The surface this nanobody covers is mostly helix, with a little adjoining loop, and it mixes hydrophobic side chains with charged ones. It belongs to 5-carboxymethyl-2-hydroxymuconate isomerase from Legionellaceae. All structures and outcomes here come from a prediction model, and none has been confirmed by experiment.

The target, possibly one domain of the protein: MPHLILECSQDIHAHIDFKALFRIFHELLAEQLPTQITNCKSRVIVFDQTYAGSQCASYTHLHLTIKIMPGRAAALKQTITQQILRLLDETIKKLAVKHATISVEMIDLADNYVKLNG

The starting nanobody: QVQLQESGGGLVQAGGSLRLSCAASGSIAGALQVGWYRQAPGKQRELVAAIYSKGVTNYANSVKGRFTISRDNAANTVYLQMNSLKPEDTAVYYCNVAYLRGASGLVDYWGQGTQVTVSS

Modelled complex:
Amino acid sequence: MPHLILECSQDIHAHIDFKALFRIFHELLAEQLPTQITNCKSRVIVFDQTYAGSQCASYTHLHLTIKIMPGRAAALKQTITQQILRLLDETIKKLAVKHATISVEMIDLADNYVKLNG
Amino acid sequence: QVQLQESGGGLVQAGGSLRLSCAASGSIAGALQVGWYRQAPGKQRELVAAIYSKGVTNYANSVKGRFTISRDNAANTVYLQMNSLKPEDTAVYYCNVAYLRGASGLVDYWGQGTQVTVSS
């Protein structure tokens, strides 16, 4: 059951159509994992309190965590995360943000993962 | 495939005004961004003004307070109202519409450009 959790800094969140991004990410995951697109769930967490390295300065950042059922090969996960990173980078570059950092990770859901279908 | 057609450029004296229009052959309502860029001779193309999908606007610092971007989604048209024009605003102005399209990622469409010349 893919869960997509996008952490996004406050300074850029209003410029991004997250529903359009998540639609594309869900389609990509459905095709390439594969999975049923109805299994994909996405949400955005917006943050405004930041600290980077040894500097006390605001920074622009996006971090996407993708949690999937175990069993996919590491090479497949790497390929998908790189493709998603590229899409995020292209989107952010269109916003003319000069010093954005972007990271994507794909991790396995825990063995005790359970869900209740609504 | 979306085609963009700019109009409204020309020669104008400093302090004057121009209104640029960009007619799109397809819907702009779902675009990630609609905007105007400009390129002066020997310089890189730069963003002038944009409207993002959520309606938020962004302006280059050099044009804030003088230029206003707007759009009419029913007419699939983007506008740039340029007031208090300066010789430094002389450039070719390009309309841009960008979409996110599946695995293709970001897809940009550009107009052919319209010349704006501001004389002193």

Numbering runs sequentially along each chain, with no antibody scheme. Each candidate makes substitutions in the reference, the best nanobody so far, and is compared with it. The first reference is the starting design, which the model cannot place reliably.

What does Tyr52Thr do in CDR2? It is predicted to strengthen binding. A defined pose emerges, with Thr52 against target Leu95, though without a reliable earlier pose the reason is unclear. This becomes the reference.

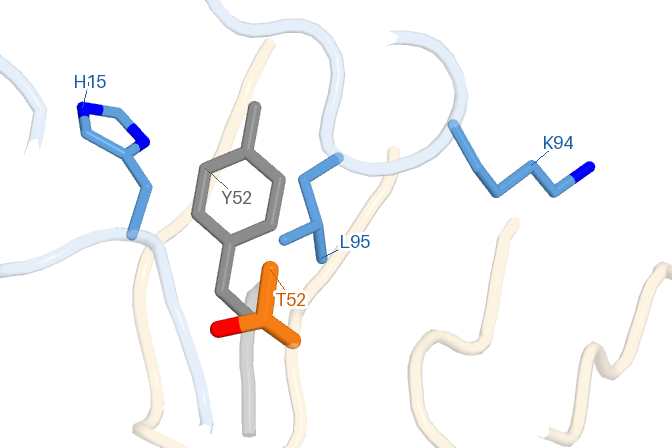
Tyr52Thr, with the old side chain gray, the new one orange, and target His15, Lys94 and Leu95 blue. These views use one predicted model apiece and draw its polar contacts as dashes; some don't hold up in repeat predictions, and the text doesn't count them.

How do Leu32Arg in CDR1 and Asp108Phe in CDR3 fare together? The modelled interface deteriorates sharply, leaving no dependable pose. Leu32 rests against target Thr91, Lys94 and Leu95, and Asp108 forms a salt bridge with that lysine. Either adding a positive charge or removing a negative one could be responsible.

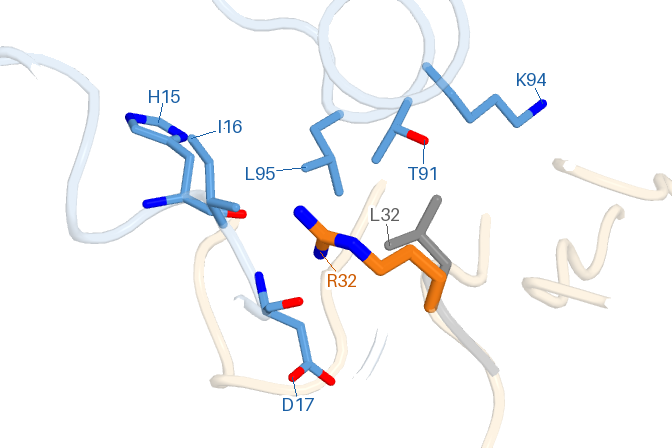
Leu32Arg overlaid on the earlier pose, near target Thr91, Lys94 and Leu95.

What about Gly105Asp in CDR3? Binding is far less likely, by the model, and placement becomes uncertain. Gly105 grazes target Leu87 and Glu90, so aspartate may crowd the site or repel the glutamate.

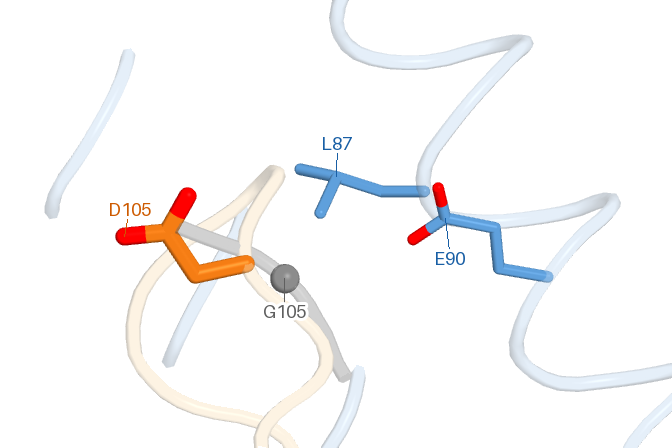
Gly105Asp on the earlier pose, beside target Leu87 and Glu90.

Does Leu100Ile in CDR3 matter? Predicted affinity is lower. Leucine meets target Leu21 and Ile24, while isoleucine keeps only Ile24, perhaps because it branches closer to the backbone. Binder Thr52 also loses its packing against target Leu95, and binder Lys54 its hydrogen bond to the target's Ile16 backbone.

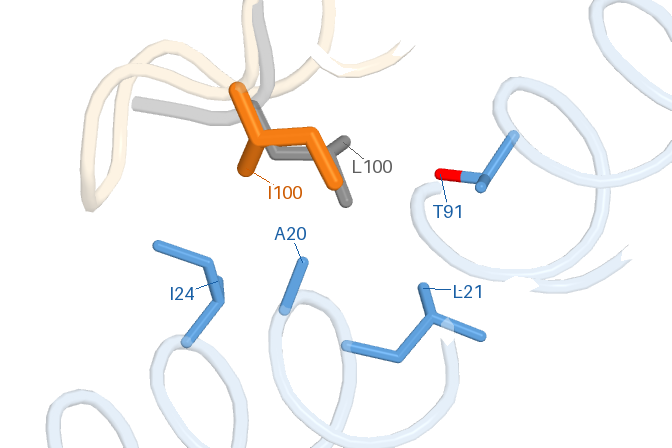
Leu100Ile with target Ala20, Leu21, Ile24 and Thr91.

What follows from Leu106Arg in CDR3? It is expected to hurt badly, and no reliable pose remains. Leu106 lies against target Lys94, so arginine probably brings like charges together.

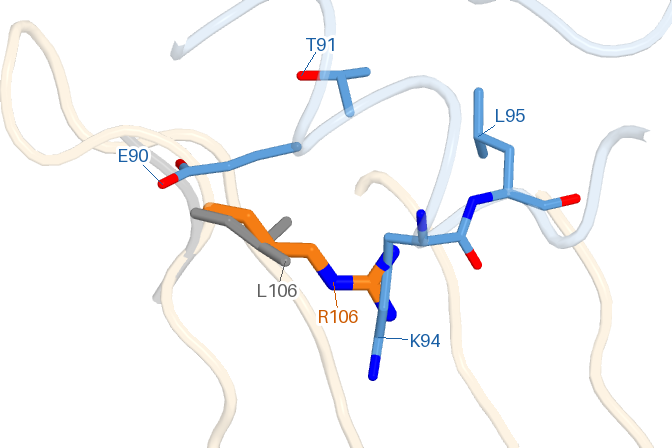
Leu106Arg on the earlier pose, near target Glu90 and Lys94.

And Asn58Leu in CDR2? Predicted binding weakens greatly. Asn58 sits against target Ala96, whereas the leucine candidate cannot be placed confidently. The polar amide may matter, but this contact alone does not explain the drop.

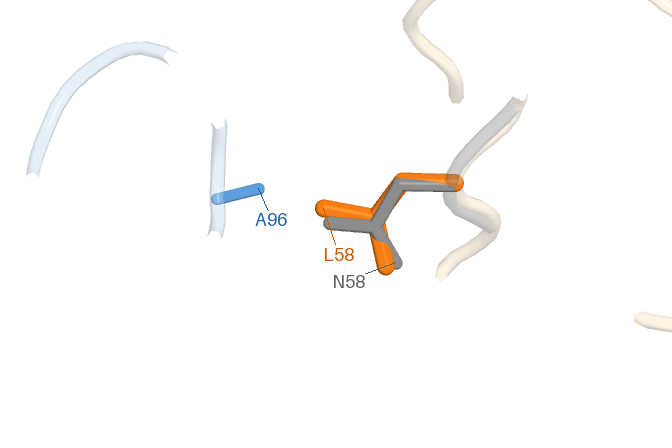
Asn58Leu on the earlier pose, beside target Ala96.

How does Ala98Asp in CDR3 fare? Predicted affinity is much lower, with no trustworthy pose. Ala98 touches target Lys94, which might seem to invite an acid, but there may be too little room or water for a carboxylate.

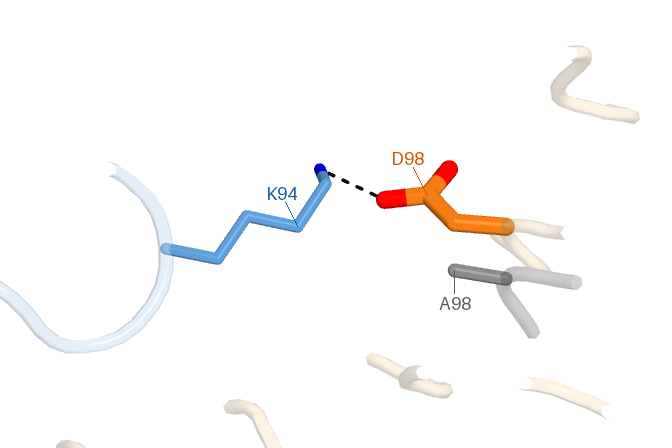
Ala98Asp beside target Lys94.

What happens with Leu32Phe in CDR1 and Gly102Ser in CDR3? The modelled interface improves. Phe32 offers a broader face to the same target residues, Thr91, Lys94 and Leu95, while Ser102, like glycine, only brushes target Ile24 and Leu87. Binder Asn58 gains a hydrogen bond to the target's Leu95 backbone, though packing by binder Thr52 and Ala98 loosens. The credit cannot be divided, and both substitutions enter the reference.

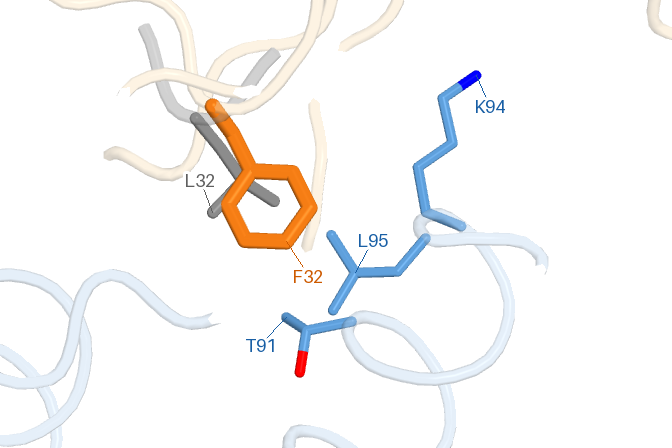
Leu32Phe with target Thr91, Lys94 and Leu95.

What of Ala98Phe with Asp108Lys, both in CDR3? The pair is predicted to weaken binding severely, and the pose becomes unreliable. Target Lys94 lightly touches Ala98 and pairs with Asp108, so it would now face both extra bulk and a like charge.

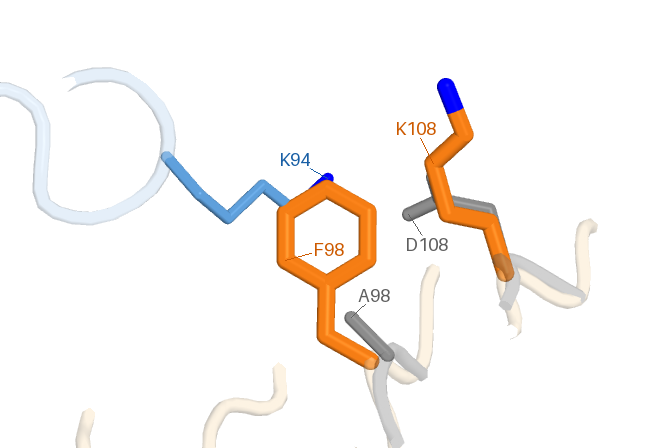
Ala98Phe and Asp108Lys on the earlier pose, around target Lys94.

How do Gln33Lys, Thr52Tyr and Val107Pro, one in each CDR, combine? By the model, this candidate is far less likely to bind and has no settled placement. In the reference, Gln33 packs against target Lys94 and hydrogen bonds to its backbone, Thr52 skims target His15 and Leu95, and Val107 makes no lasting contact. Any of the three could contribute, proline perhaps by constraining its loop.

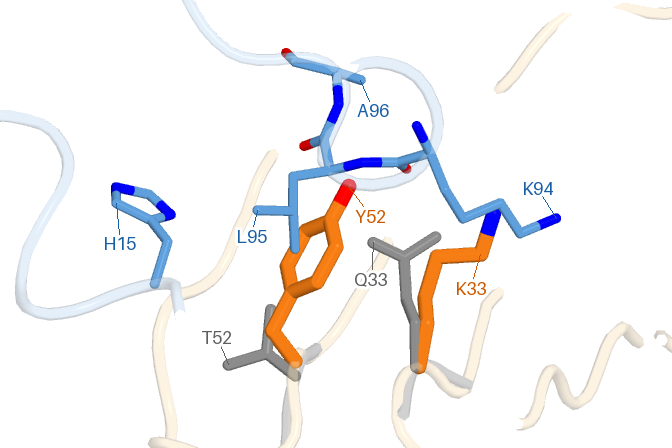
Thr52Tyr and Gln33Lys on the earlier pose, near target His15, Lys94 and Leu95.

What does Gln33Lys do alone? Predicted affinity again falls steeply, so this substitution suffices to unsettle the pose. The likely cause is trading a neutral, hydrogen-bonded amide for a positive charge beside target Lys94.

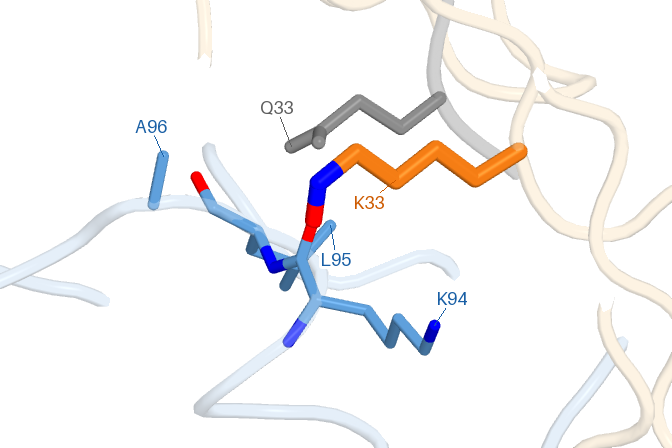
Gln33Lys with target Lys94, Leu95 and Ala96.

And Thr52Tyr alone? Predicted binding is about the same, and the reference keeps threonine. Tyrosine packs more fully against target His15, Lys94 and Leu95 and bonds to the Lys94 backbone, but binder Tyr37 loses its hydrogen bond to that lysine, possibly offsetting the gain. Since threonine is preferred in the starting design, this position seems to depend on its surroundings.

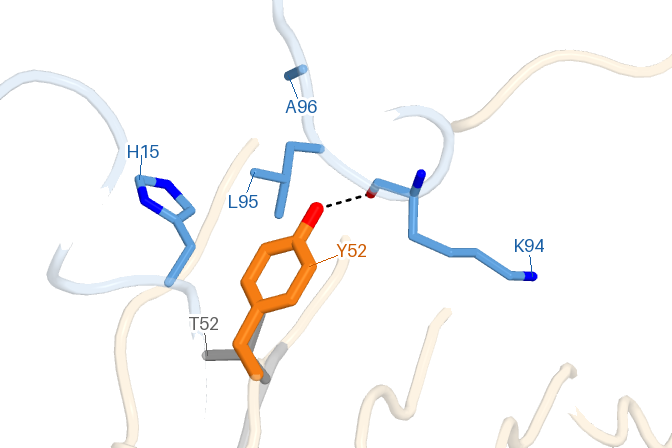
Thr52Tyr with target His15, Lys94, Leu95 and Ala96.

What is the effect of Ser53Asp in CDR2? The modelled interface deteriorates. Both side chains only graze target Asp17, but two acids may repel. Contacts shift accordingly: the binder gains some with target His15, Asp17 and Ala20, while its Phe32 and Gln33 stop packing against target Lys94 and its Asn58 loses the bond to target Leu95.

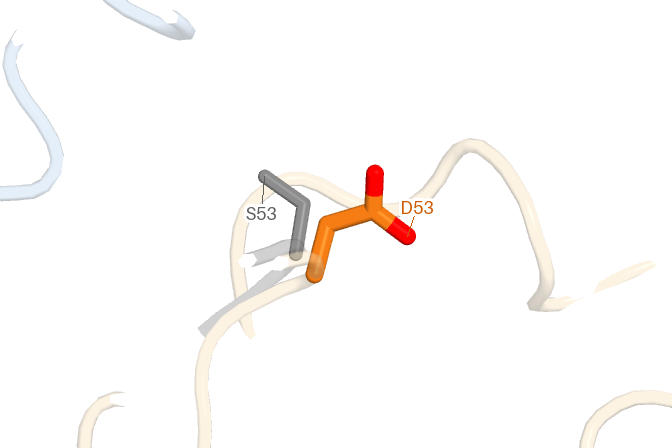
Ser53Asp, with the old binder overlaid on the new pose and no target residue close enough to draw.

How does Ala103Ile in CDR3 turn out? It is expected to help. Alanine scarcely reaches target Ile24, Leu28 and Leu87. Isoleucine packs against all three plus target Gln83 and Ile84, and its backbone hydrogen bonds to target Arg86. It appears to fill a hydrophobic hollow between helices, and it joins the reference.

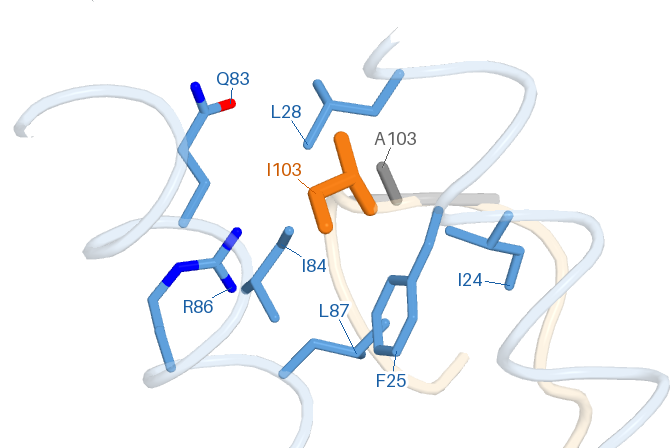
Ala103Ile among target Ile24, Leu28, Gln83, Ile84 and Leu87.

What about Ser53Lys in CDR2? Predicted affinity is essentially unchanged, so serine stays. A salt bridge to target Asp17 replaces a hydrogen bond, while binder Gln33 loses its packing against target Lys94, apparently an even trade.

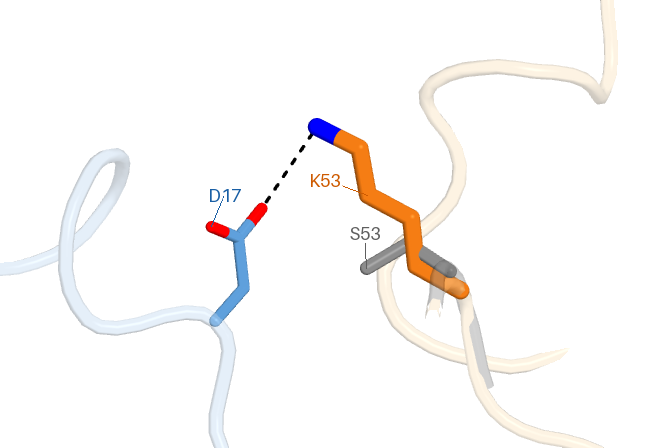
Ser53Lys beside target Asp17.

What comes of Val56Trp in CDR2 with Gly105His and Leu106Lys in CDR3? The modelled interface deteriorates drastically, with no convincing pose. Val56 contacts target Ala14 and His15, and Gly105 brushes target Leu87 and Glu90. Leu106 lies along target Glu90 and Lys94, with its backbone bonded to the glutamate. Added bulk or positive charge could each be the cause.

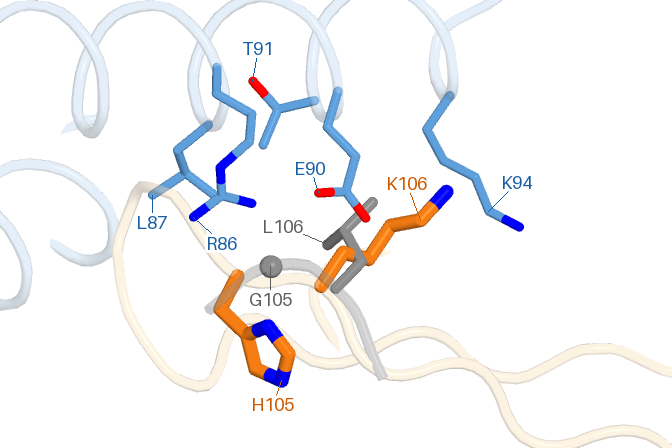
Leu106Lys and Gly105His on the earlier pose, near target Leu87, Glu90 and Lys94.

How do Thr52Tyr and Val56Ala in CDR2 fare with Val107Ala in CDR3? They are predicted to strengthen binding. Tyr52 again replaces light contact with packing against target His15, Lys94 and Leu95 and a bond to the Lys94 backbone. Ala56 retains target Ala14 and His15, and Ala107, like valine, has no steady partner. Binder Leu47 now reaches target Ala96, and the binder's Thr57 backbone bonds to target His15. In exchange, binder Phe32 leaves target Leu95, and binder Gln33 and Tyr37 lose their bonds to target Lys94. The smaller side chains may let the loops settle closer, though no single substitution can be credited. All three enter the reference.

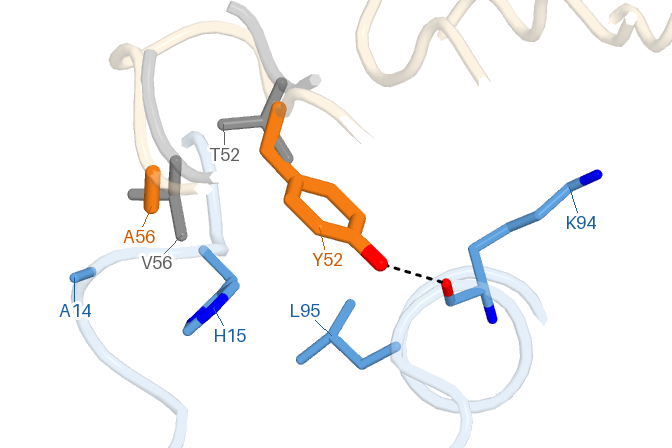
Thr52Tyr and Val56Ala with target Ala14, His15, Lys94 and Leu95.

What do Tyr52Gln and Lys54Asp in CDR2 do alongside Leu100Tyr in CDR3? They are expected to hurt greatly, and the model finds no secure placement. The candidate gives up Tyr52's ring, Lys54's hydrogen bonds to the target backbone at His13 and Ile16, and Leu100's fit among target Ala20, Leu21, Ile24 and Leu87. Aspartate cannot donate such bonds, and tyrosine may be too large, but their effects are not separable.

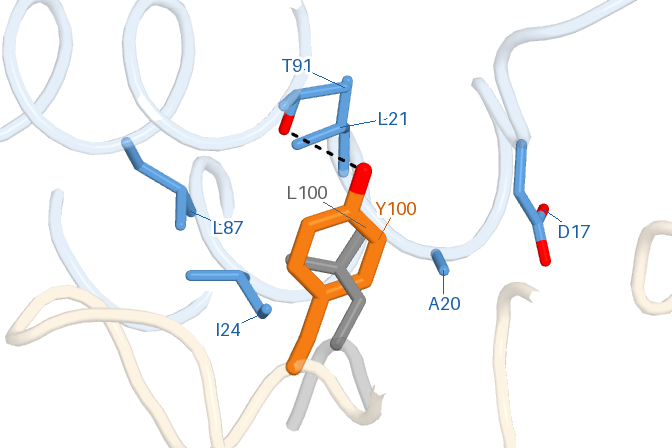
Leu100Tyr among target Ala20, Leu21, Ile24 and Leu87.

What does Leu100Gln change? By the model, binding is less likely. Of leucine's target partners, glutamine keeps only Leu21, and a new hydrogen bond to target Thr91 seems not to repay the lost hydrophobic packing.

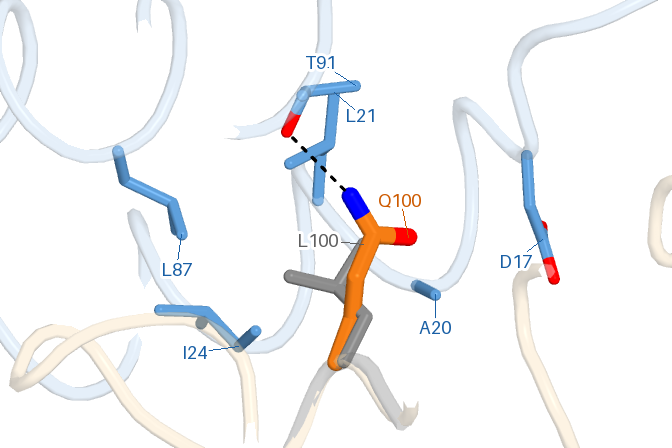
Leu100Gln with target Leu21, Ile24, Leu87 and Thr91.

The best design overall carries Leu32Phe, Val56Ala, Gly102Ser, Ala103Ile and Val107Ala, with position 52 back at tyrosine. Its modelled interface is confident, and it is predicted to bind far better than the start.

Its sequence: QVQLQESGGGLVQAGGSLRLSCAASGSIAGAFQVGWYRQAPGKQRELVAAIYSKGATNYANSVKGRFTISRDNAANTVYLQMNSLKPEDTAVYYCNVAYLRSISGLADYWGQGTQVTVSS

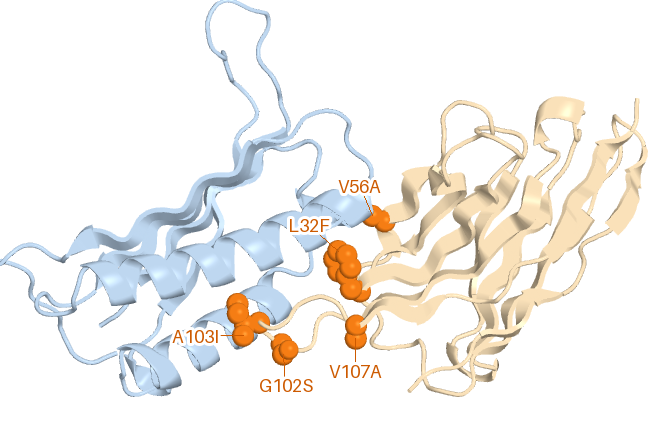
The final complex, with the target pale blue, the binder pale orange and side chains that differ from the start as orange spheres.

So what does this target want? The predictions favor hydrophobic CDR3 side chains on the helical patch around target Ile24 and Leu87: isoleucine over alanine at binder position 103, and leucine over isoleucine or glutamine at 100. They also favor surrounding target Lys94 with binder Phe32, Gln33, Tyr52 and Leu106, while binder Asn96 supplies a hydrogen bond and Asp108 a salt bridge.

In CDR2, the favored design has serine or lysine at 53 for target Asp17, Lys54 and Asn58 bonding to the target backbone, and a small residue at 56. Whether tyrosine or threonine suits 52 depends on context.

The predictions argue against positive charge near target Lys94, most clearly at binder positions 33 and 106, against aspartate at 53, 98 or 105, and against leucine at 58. Even beside a lysine, an added acid can lower predicted affinity, so charge has to be considered together with fit.